A minibinder against an ABM domain-containing protein

The target was an ABM domain-containing protein from Sistotremastrum.

Target sequence: MSASPKKIGGRFTLVAKIIAKAGKEQDVAKYLNAVRLSAISDKEPNCYTYRVNQFQNTFVIFEEYENPEALKFHSQQPDFQAWSKQIPNLVEGTPEVHFFKEQTSKL

Starting binder sequence: LNLEALKKLPPDEWAALVPAMVDLMIEVMDGKLPPSAVGGGDDDDPNYFIFNFDKLSPEAFRRLMRKAEEYYRAQQ

Predicted structure:
Amino acid sequence: MSASPKKIGGRFTLVAKIIAKAGKEQDVAKYLNAVRLSAISDKEPNCYTYRVNQFQNTFVIFEEYENPEALKFHSQQPDFQAWSKQIPNLVEGTPEVHFFKEQTSKL
Amino acid sequence: LNLEALKKLPPDEWAALVPAMVDLMIEVMDGKLPPSAVGGGDDDDPNYFIFNFDKLSPEAFRRLMRKAEEYYRAQQ
């Protein structure tokens, strides 16, 4: 009670920025497409959006989830795990992730 | 955190580290950690935060490594 929970109630979005190492752009695209196909499938009913955008070595992924549990479930999928193992080989630095609380139309 | 050392982690340790990072992101969404502990945002405004691995507070880093150890052991 003393700690006010700053919960994201309901739908939220995140934006991930990933920089591929020089010459690894197509490998990054391949792994991220497998993650995207899983995310938009019936396997992940609470992932509402998974869009991968690419310019040269820069990838920006826009994701939308019903709740944090959906993000956890997404992270447990085999294609996500396979991608995770490749990050040190394919990605410069570490991914940067921005989280946005979904605003509702309930006014 | 030393980004050069991070780049040298073997793939199986990365496989444990990434789900631990996701758990830490979720703890921020659940109000268990402030945005400032994991990279940025306004501790008084839950509508936005940044997760940036190289900006974790010492407490957030310790939580991350504990979670990563749990995942690593579960993968064995």

All structures and outcomes described here were predicted by computer, and none was measured in an experiment.

L3A, in the binder's first helix, was expected to help, and this variant replaced the starting design as the current lead. Leu3 had only grazed the target's Thr94, whereas alanine packed against it. The binder's Glu4 also gained a hydrogen bond to the backbone of target Gly93, and its Lys7 reached target Pro88, though near the like-charged target Lys21. The smaller side chain probably let the helix settle closer.

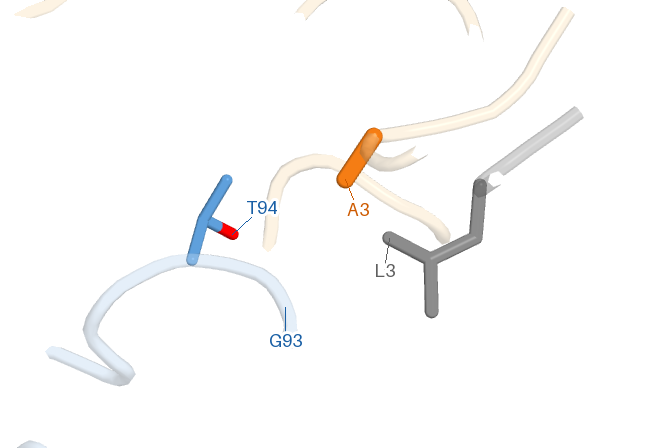
L3A beside target Gly93 and Thr94, with the old side chain in gray, the new one in orange and target residues in blue. In every panel, a dashed line is a polar contact in that particular model; the text follows the consensus of the predictions, so the two can differ.

F51I+F53Q was expected to hurt. In the binder's strand, isoleucine kept the backbone hydrogen bond from position 51 to target Val97, and in the following loop Gln53 packed on target Thr94. However, the binder's Glu4 and Trp14 lost hydrogen bonds to the target backbone. Removing the aromatic rings may have loosened the binder, but neither change could be blamed alone.

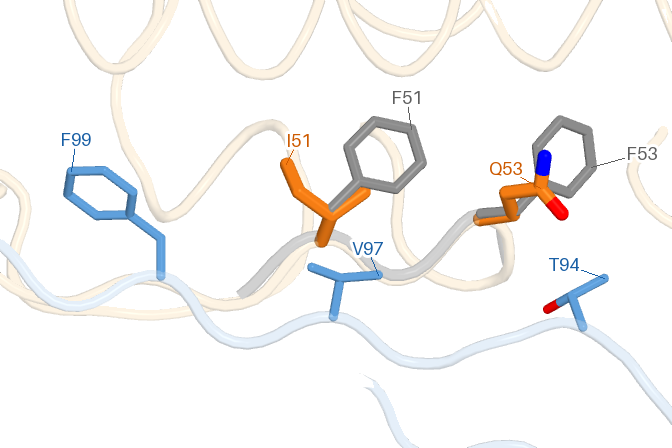
F51I+F53Q with target Thr94, Val97 and Phe99.

With D44Y+F51L, the expectation was that the pair would hurt badly. Asp44, in a binder loop, had brushed target Lys6, and tyrosine found no stable partner. Leu51 still bonded to the backbone of target Val97. These small differences did not explain so large a setback, although Phe51 had again been removed.

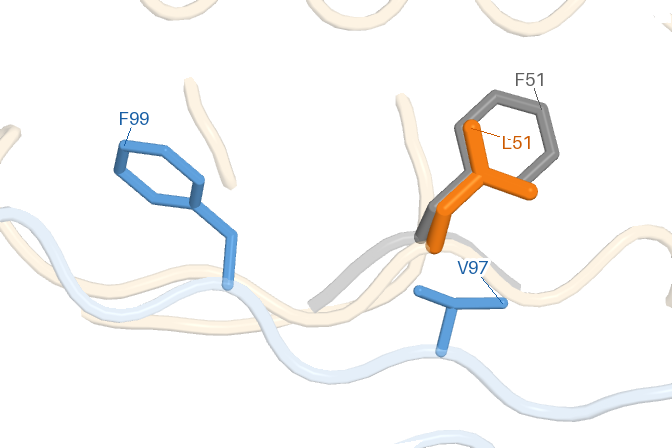
F51L with target Val97 and Phe99.

K32R+F49M+I50L was expected to hurt considerably. Binder position 32 stayed clear of the target. In the strand, Met49 kept the backbone bond and packing with target Phe99 but lost Phe49's contact with target Ile8, while Leu50 held target His98 and let go of Glu96. The strand remained paired, so a poorer side-chain fit was a plausible cause.

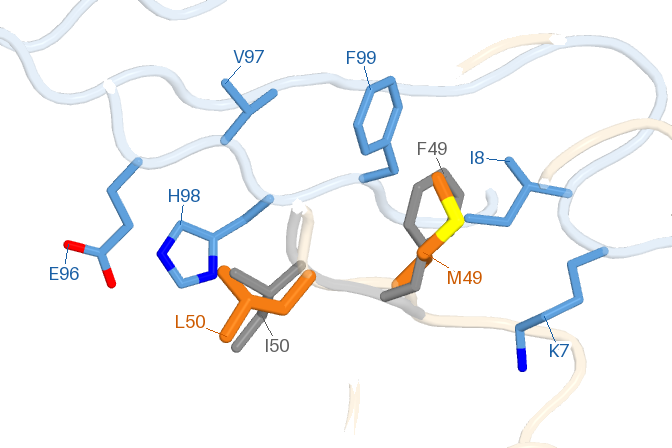
F49M+I50L with target Lys7, Ile8, Glu96, His98 and Phe99.

For M29F+F51D+Y71H, the changes were expected to hurt a great deal. In the binder's second helix, Phe29 kept most of methionine's contacts but missed target Phe12. Asp51 lost the backbone bond to target Val97, and His71, in the third helix, lost tyrosine's hydrogen bond to target Lys72. The binder's Asn47 and Tyr48 lost hydrogen bonds too, suggesting that the strand pairing had frayed, perhaps because a charge had replaced a hydrophobic ring.

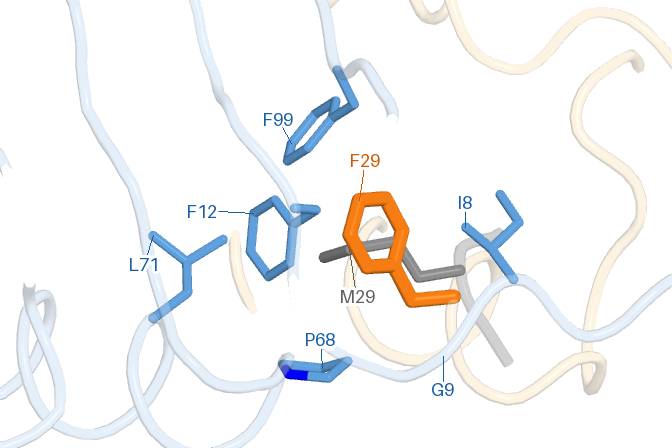
M29F with target Ile8, Phe12, Pro68, Leu71 and Phe99.

D30H+G31Q+K32M, at the end of the binder's second helix, was expected to hurt. Positions 30 and 31 touched the target only faintly before and after, and position 32 made no lasting contact. The contacts offered little explanation. Glycine often adopts a backbone shape that helps terminate a helix, so losing Gly31 may have strained the turn.

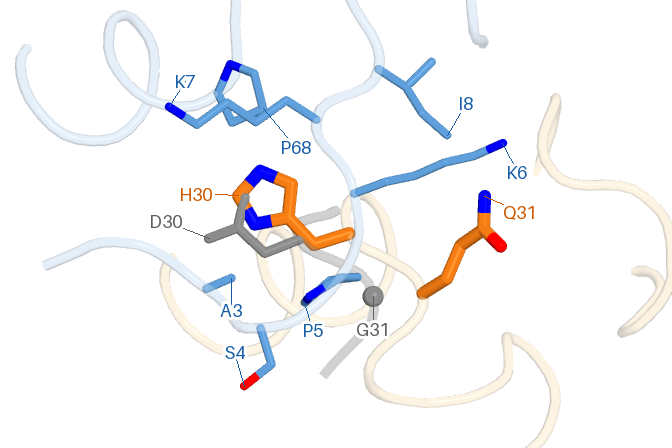
D30H+G31Q with target Pro5, Lys6, Lys7, Ile8 and Pro68.

M29V+D43W+I50H was expected to hurt severely. The binder's Met29 had lain against target Ile8, Phe12, Pro68 and Phe99 and bonded to the Ile8 backbone, and valine kept none of this. Trp43 made no stable contact, like the aspartate before it, and His50 touched target His98 but no longer Glu96. The vacated hydrophobic patch was the likeliest cost, though M29V was not tried alone.

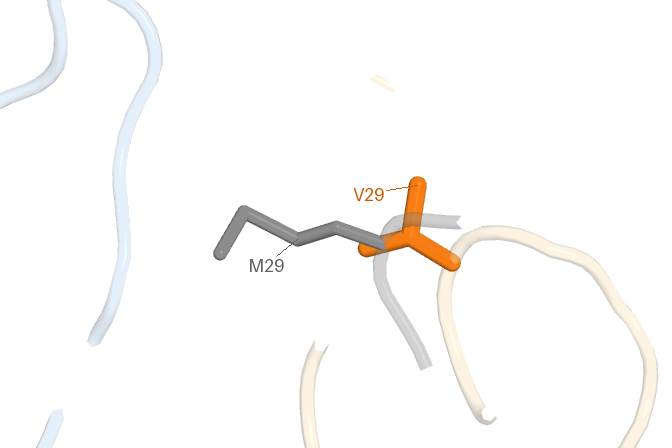
M29V, with the old binder overlaid on the new pose and no target residue near enough to draw.

N47D was expected to make little difference, and the current lead stayed. In the loop just before the binder's strand, aspartate made the same backbone hydrogen bond and packing with target Lys101 as asparagine had. The added negative charge formed no salt bridge.

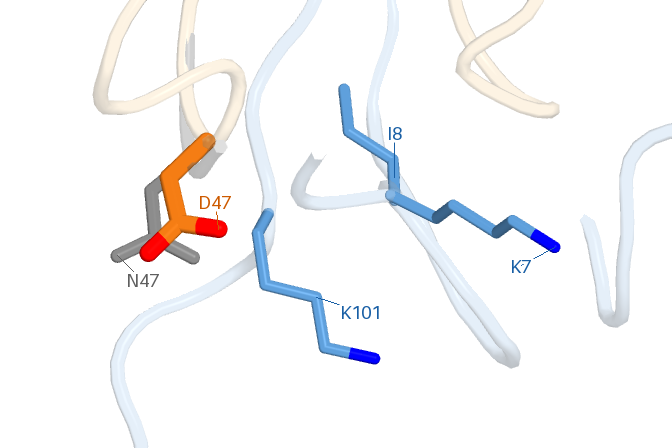
N47D with target Lys7, Ile8 and Lys101.

The variant M25K+I26V+Y48L was expected to hurt substantially. In the binder's second helix, Lys25 put a charge against target Phe12 and Phe99, and the shorter Val26 kept target Pro68 but lost Lys72. In the strand, Leu48 lacked tyrosine's hydrogen bond and packing with target His98, resting on Phe100 and Lys101 instead. The whole binder shifted, and any of these changes could have contributed.

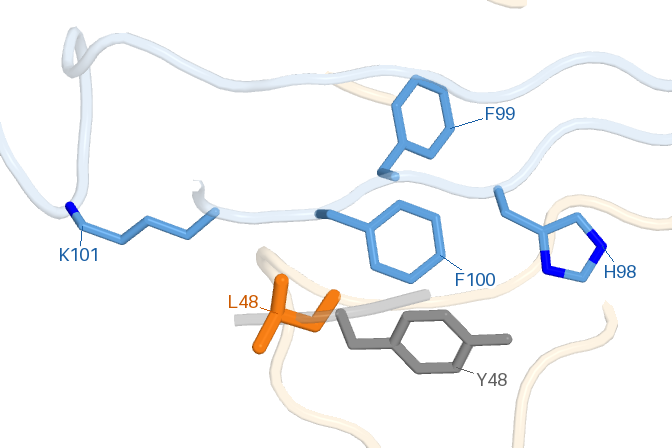
Y48L with target His98, Phe99, Phe100 and Lys101.

P19R+D43A was expected neither to help nor to hurt. Pro19, in the binder's second helix, had scarcely reached target Lys72. Arginine packed on target Gln81, and Ala43 brushed target Lys6. The binder's Pro11 and Asp12 engaged target Lys85, while its Val22 left Lys72, but the rearrangement brought no net predicted gain.

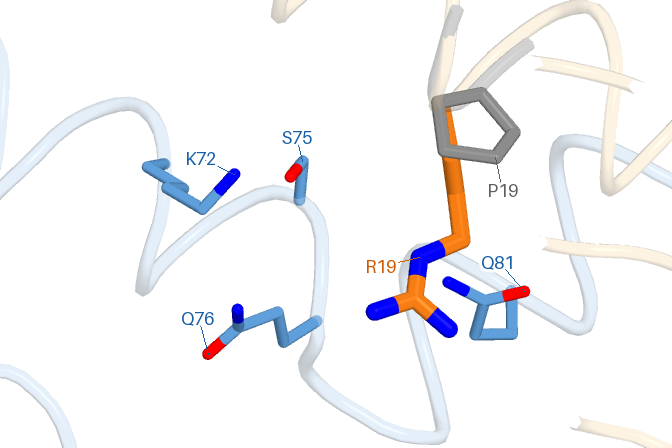
P19R with target Lys72, Ser75, Gln76 and Gln81.

D30N was expected to leave things much as they were. Both side chains sat at the rim of the interface, grazing target Lys7, so the charge seemed unimportant. The hydrogen bonds from the binder's Glu4 and Trp14 to the target backbone disappeared without an evident penalty, which suggested that neither was essential.

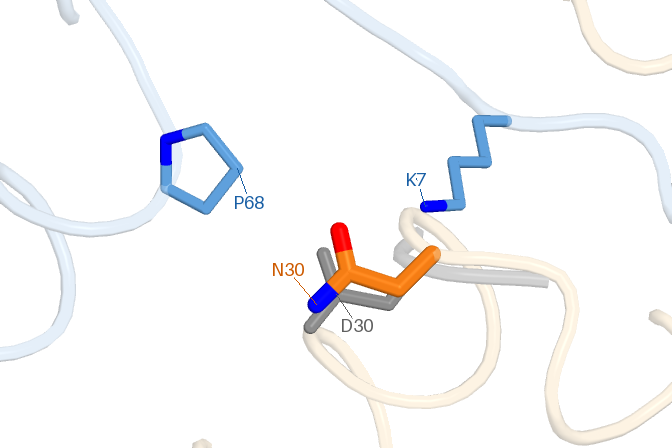
D30N with target Lys7 and Pro68.

P19Q+I50V was expected to help, and both changes were carried into the current lead. Where the binder's Pro19 had made almost no contact, glutamine packed on target Ser75 and hydrogen-bonded to its side chain and backbone. Val50 kept target His98 but lost Glu96, and the binder's Asp12 gained a salt bridge with target Lys85. Because the arginine variant had gained that bridge without benefit, the bonds to Ser75 were the more plausible explanation, although valine, which suits strands, may have contributed.

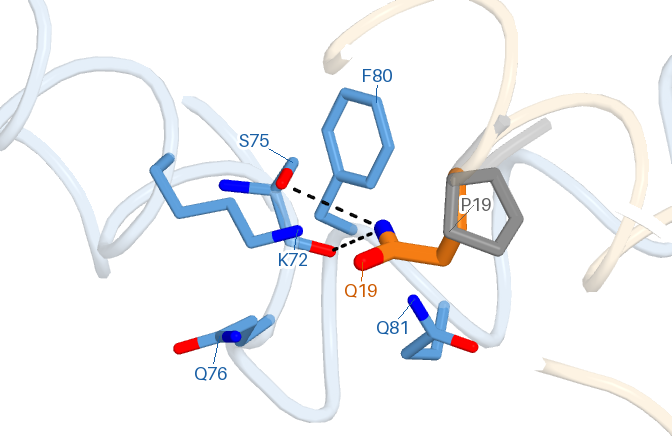
P19Q with target Lys72, Ser75, Gln76, Phe80 and Gln81.

Next came V18L+F49D, which was expected to hurt. In the binder's second helix, Leu18 added target Ile87 to valine's contacts with Phe80 and Ser84. Asp49 stayed paired with target Phe99 and formed a salt bridge with target Lys6, but lost target Ile8. The new contacts apparently did not make up for placing a charge where a ring had covered hydrophobic surface, though the leucine's part was unknown.

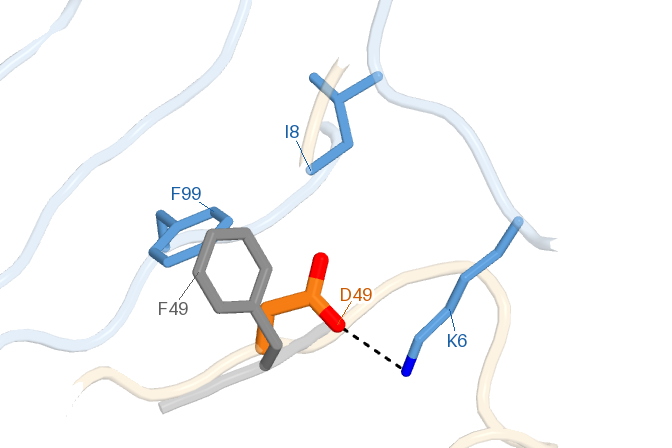
F49D with target Lys6, Ile8 and Phe99.

K7M was expected to have no real effect and was not kept. The binder's Lys7 had hydrogen-bonded to the backbone of target Val91 and Gly93, at the price of lying near target Lys21. Methionine gave up both the bonds and the repulsion, and packed along target Ile87, Pro88, Val91, Gly93 and Thr94. Polar and nonpolar contacts seemed to serve about equally here.

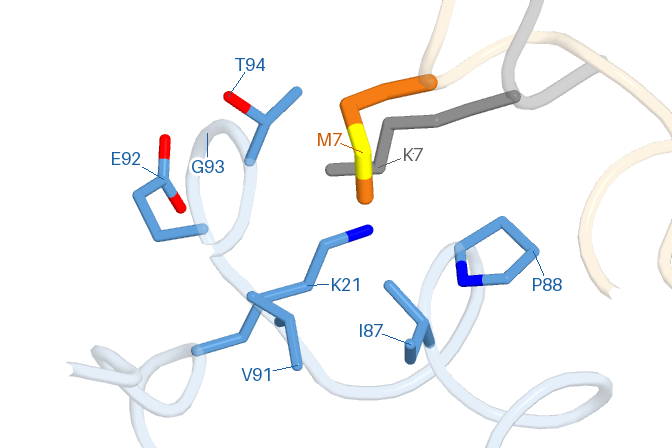
K7M with target Lys21, Ile87, Pro88, Val91, Gly93 and Thr94.

A15V+D44L+Y71F was expected to perform about as well as the current lead, which remained in place. In the binder's second helix, Val15 extended alanine's contact with target Lys85 to Gln81 and Ser84. Leu44 found no partner, and Phe71, lacking a hydroxyl, lost the hydrogen bond to target Lys72. Either these differences were minor or they cancelled out.

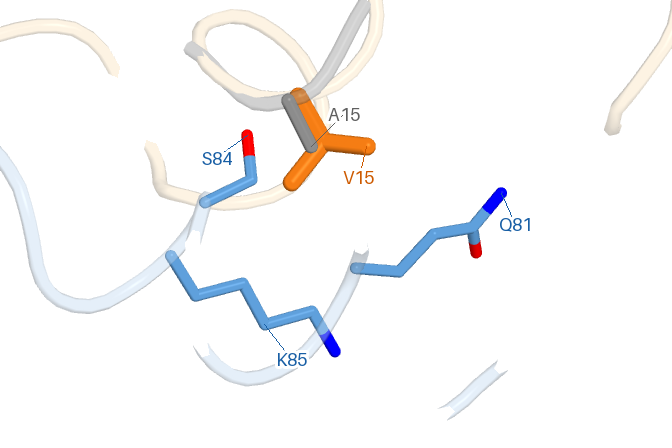
A15V with target Gln81, Ser84 and Lys85.

W14F+D30N+N47D was expected to help, and the current lead took on all three changes. In the binder's second helix, Phe14 kept tryptophan's packing on target Ile87 and Pro88 while giving up its hydrogen bond to the Ser84 backbone. Asn30 stayed peripheral, and Asp47 now formed a salt bridge with target Lys106. The binder's Lys7 and Ala15 gained packing, while its Met29 lost target Ile8. D30N and N47D had each been neutral on an earlier lead, hinting that the smaller ring fitted better, but the benefit could have required the combination.

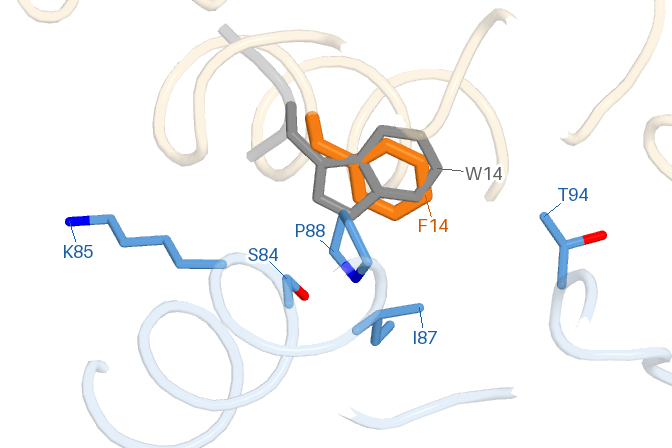
W14F with target Ser84, Lys85, Ile87, Pro88 and Thr94.

F49V was expected to hurt greatly. Valine kept the binder strand's backbone bond and some packing with target Phe99, while the neighboring Val50 lost a contact with target Glu96 that it had regained. The contacts accounted for little of the drop, but this single change showed that strand pairing was not enough in the predictions. The phenylalanine probably filled space that valine could not.

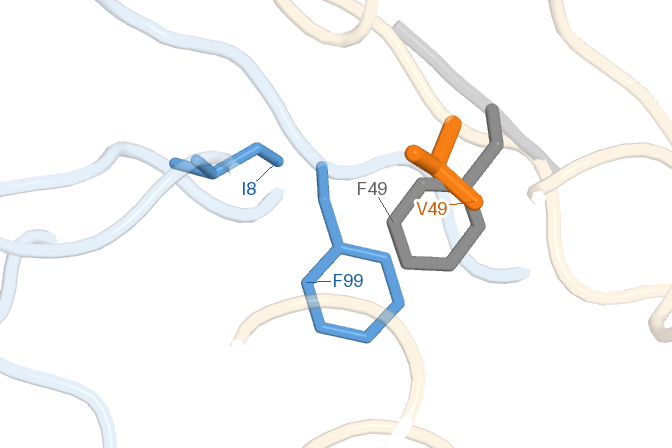
F49V with target Ile8 and Phe99.

P11L+D12Q, at the start of the binder's second helix, was expected to hurt a lot. Leu11 kept proline's contact with target Lys85 and added Pro88, but Gln12 lost the salt bridge with Lys85. Proline and aspartate both suit the first turn of a helix, so the pair may have cost helix stability as well as charge pairing.

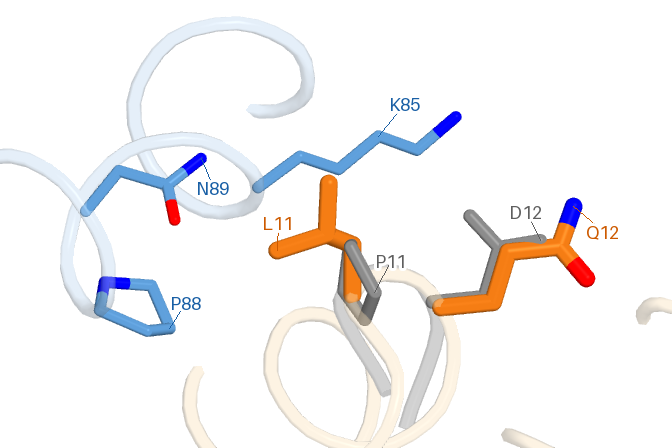
P11L+D12Q with target Lys85, Pro88 and Asn89.

E4G+F14L was expected to hurt heavily. The binder's Glu4 had only skimmed target Gly93, and glycine made no contact. Leu14 touched target Lys85 and Pro88 but lost Ile87, and the binder's Lys7 lost its bonds to the backbone of target Val91 and Gly93. Glycine may have destabilized the first helix, or leucine may have filled the ring's site poorly.

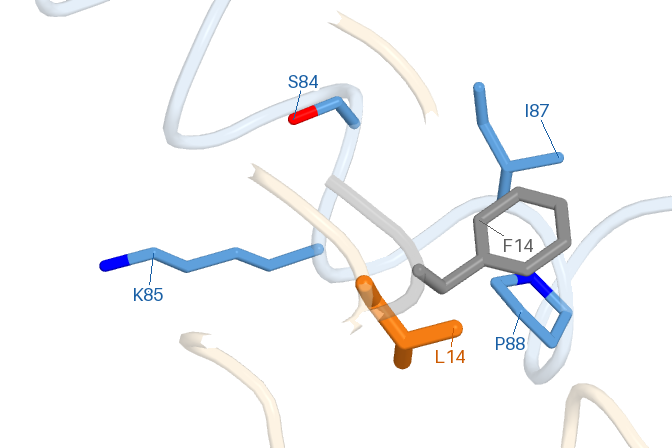
F14L with target Ser84, Lys85, Ile87 and Pro88.

The best design overall carried L3A+W14F+P19Q+D30N+N47D+I50V. It was predicted to be far better than the starting design, with a confidently modelled interface.

Final binder sequence: LNAEALKKLPPDEFAALVQAMVDLMIEVMNGKLPPSAVGGGDDDDPDYFVFNFDKLSPEAFRRLMRKAEEYYRAQQ

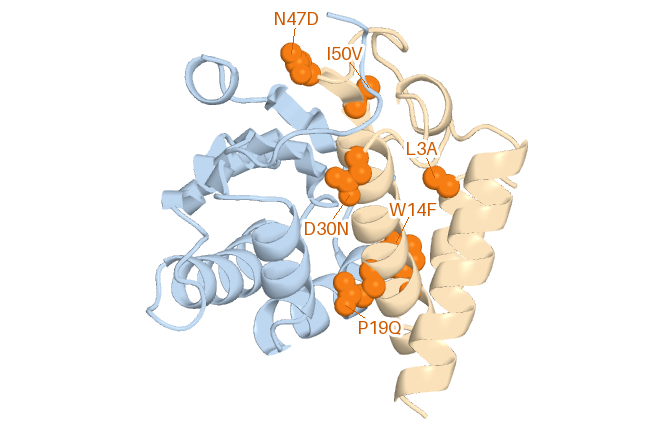
The final complex, with the target in pale blue, the binder in pale orange and side chains that differ from the start as orange spheres.

The predictions favored a binder that paired a strand with the target's Val97, Phe99 and Lys101 through the backbone of binder positions 51, 49 and 47. Side chains mattered too, most clearly Phe49. Every variant that replaced Phe51 also fared worse, although always alongside other changes. The binder's Tyr48 lay on target His98 and Phe100, valine suited position 50, and Asp47 reached target Lys106.

Along the binder's second helix, the predictions favored a hydrophobic face: an aromatic ring at 14 against target Ile87 and Pro88, Val18 on Phe80, Val22 on Leu71, Ile26 on Pro68, and a long, flexible Met29 reaching Phe12 and Phe99. Polar residues bordered that face, with the binder's Asp12 and Asp23 paired with target Lys85 and Lys72, and its Gln19 bonded to target Ser75 and Gln81. In the first helix, a small residue was preferred at position 3, while position 7 accepted lysine or methionine.

The predictions argued against shrinking Phe49 and, less directly, against putting charges at binder positions 25, 49 or 51, shortening Met29, or disturbing Pro11, Asp12 and Gly31 at the helix ends. Variants with bulky residues at loop positions 43 or 44 showed no benefit, and extra contacts alone did not reliably signal stronger predicted binding.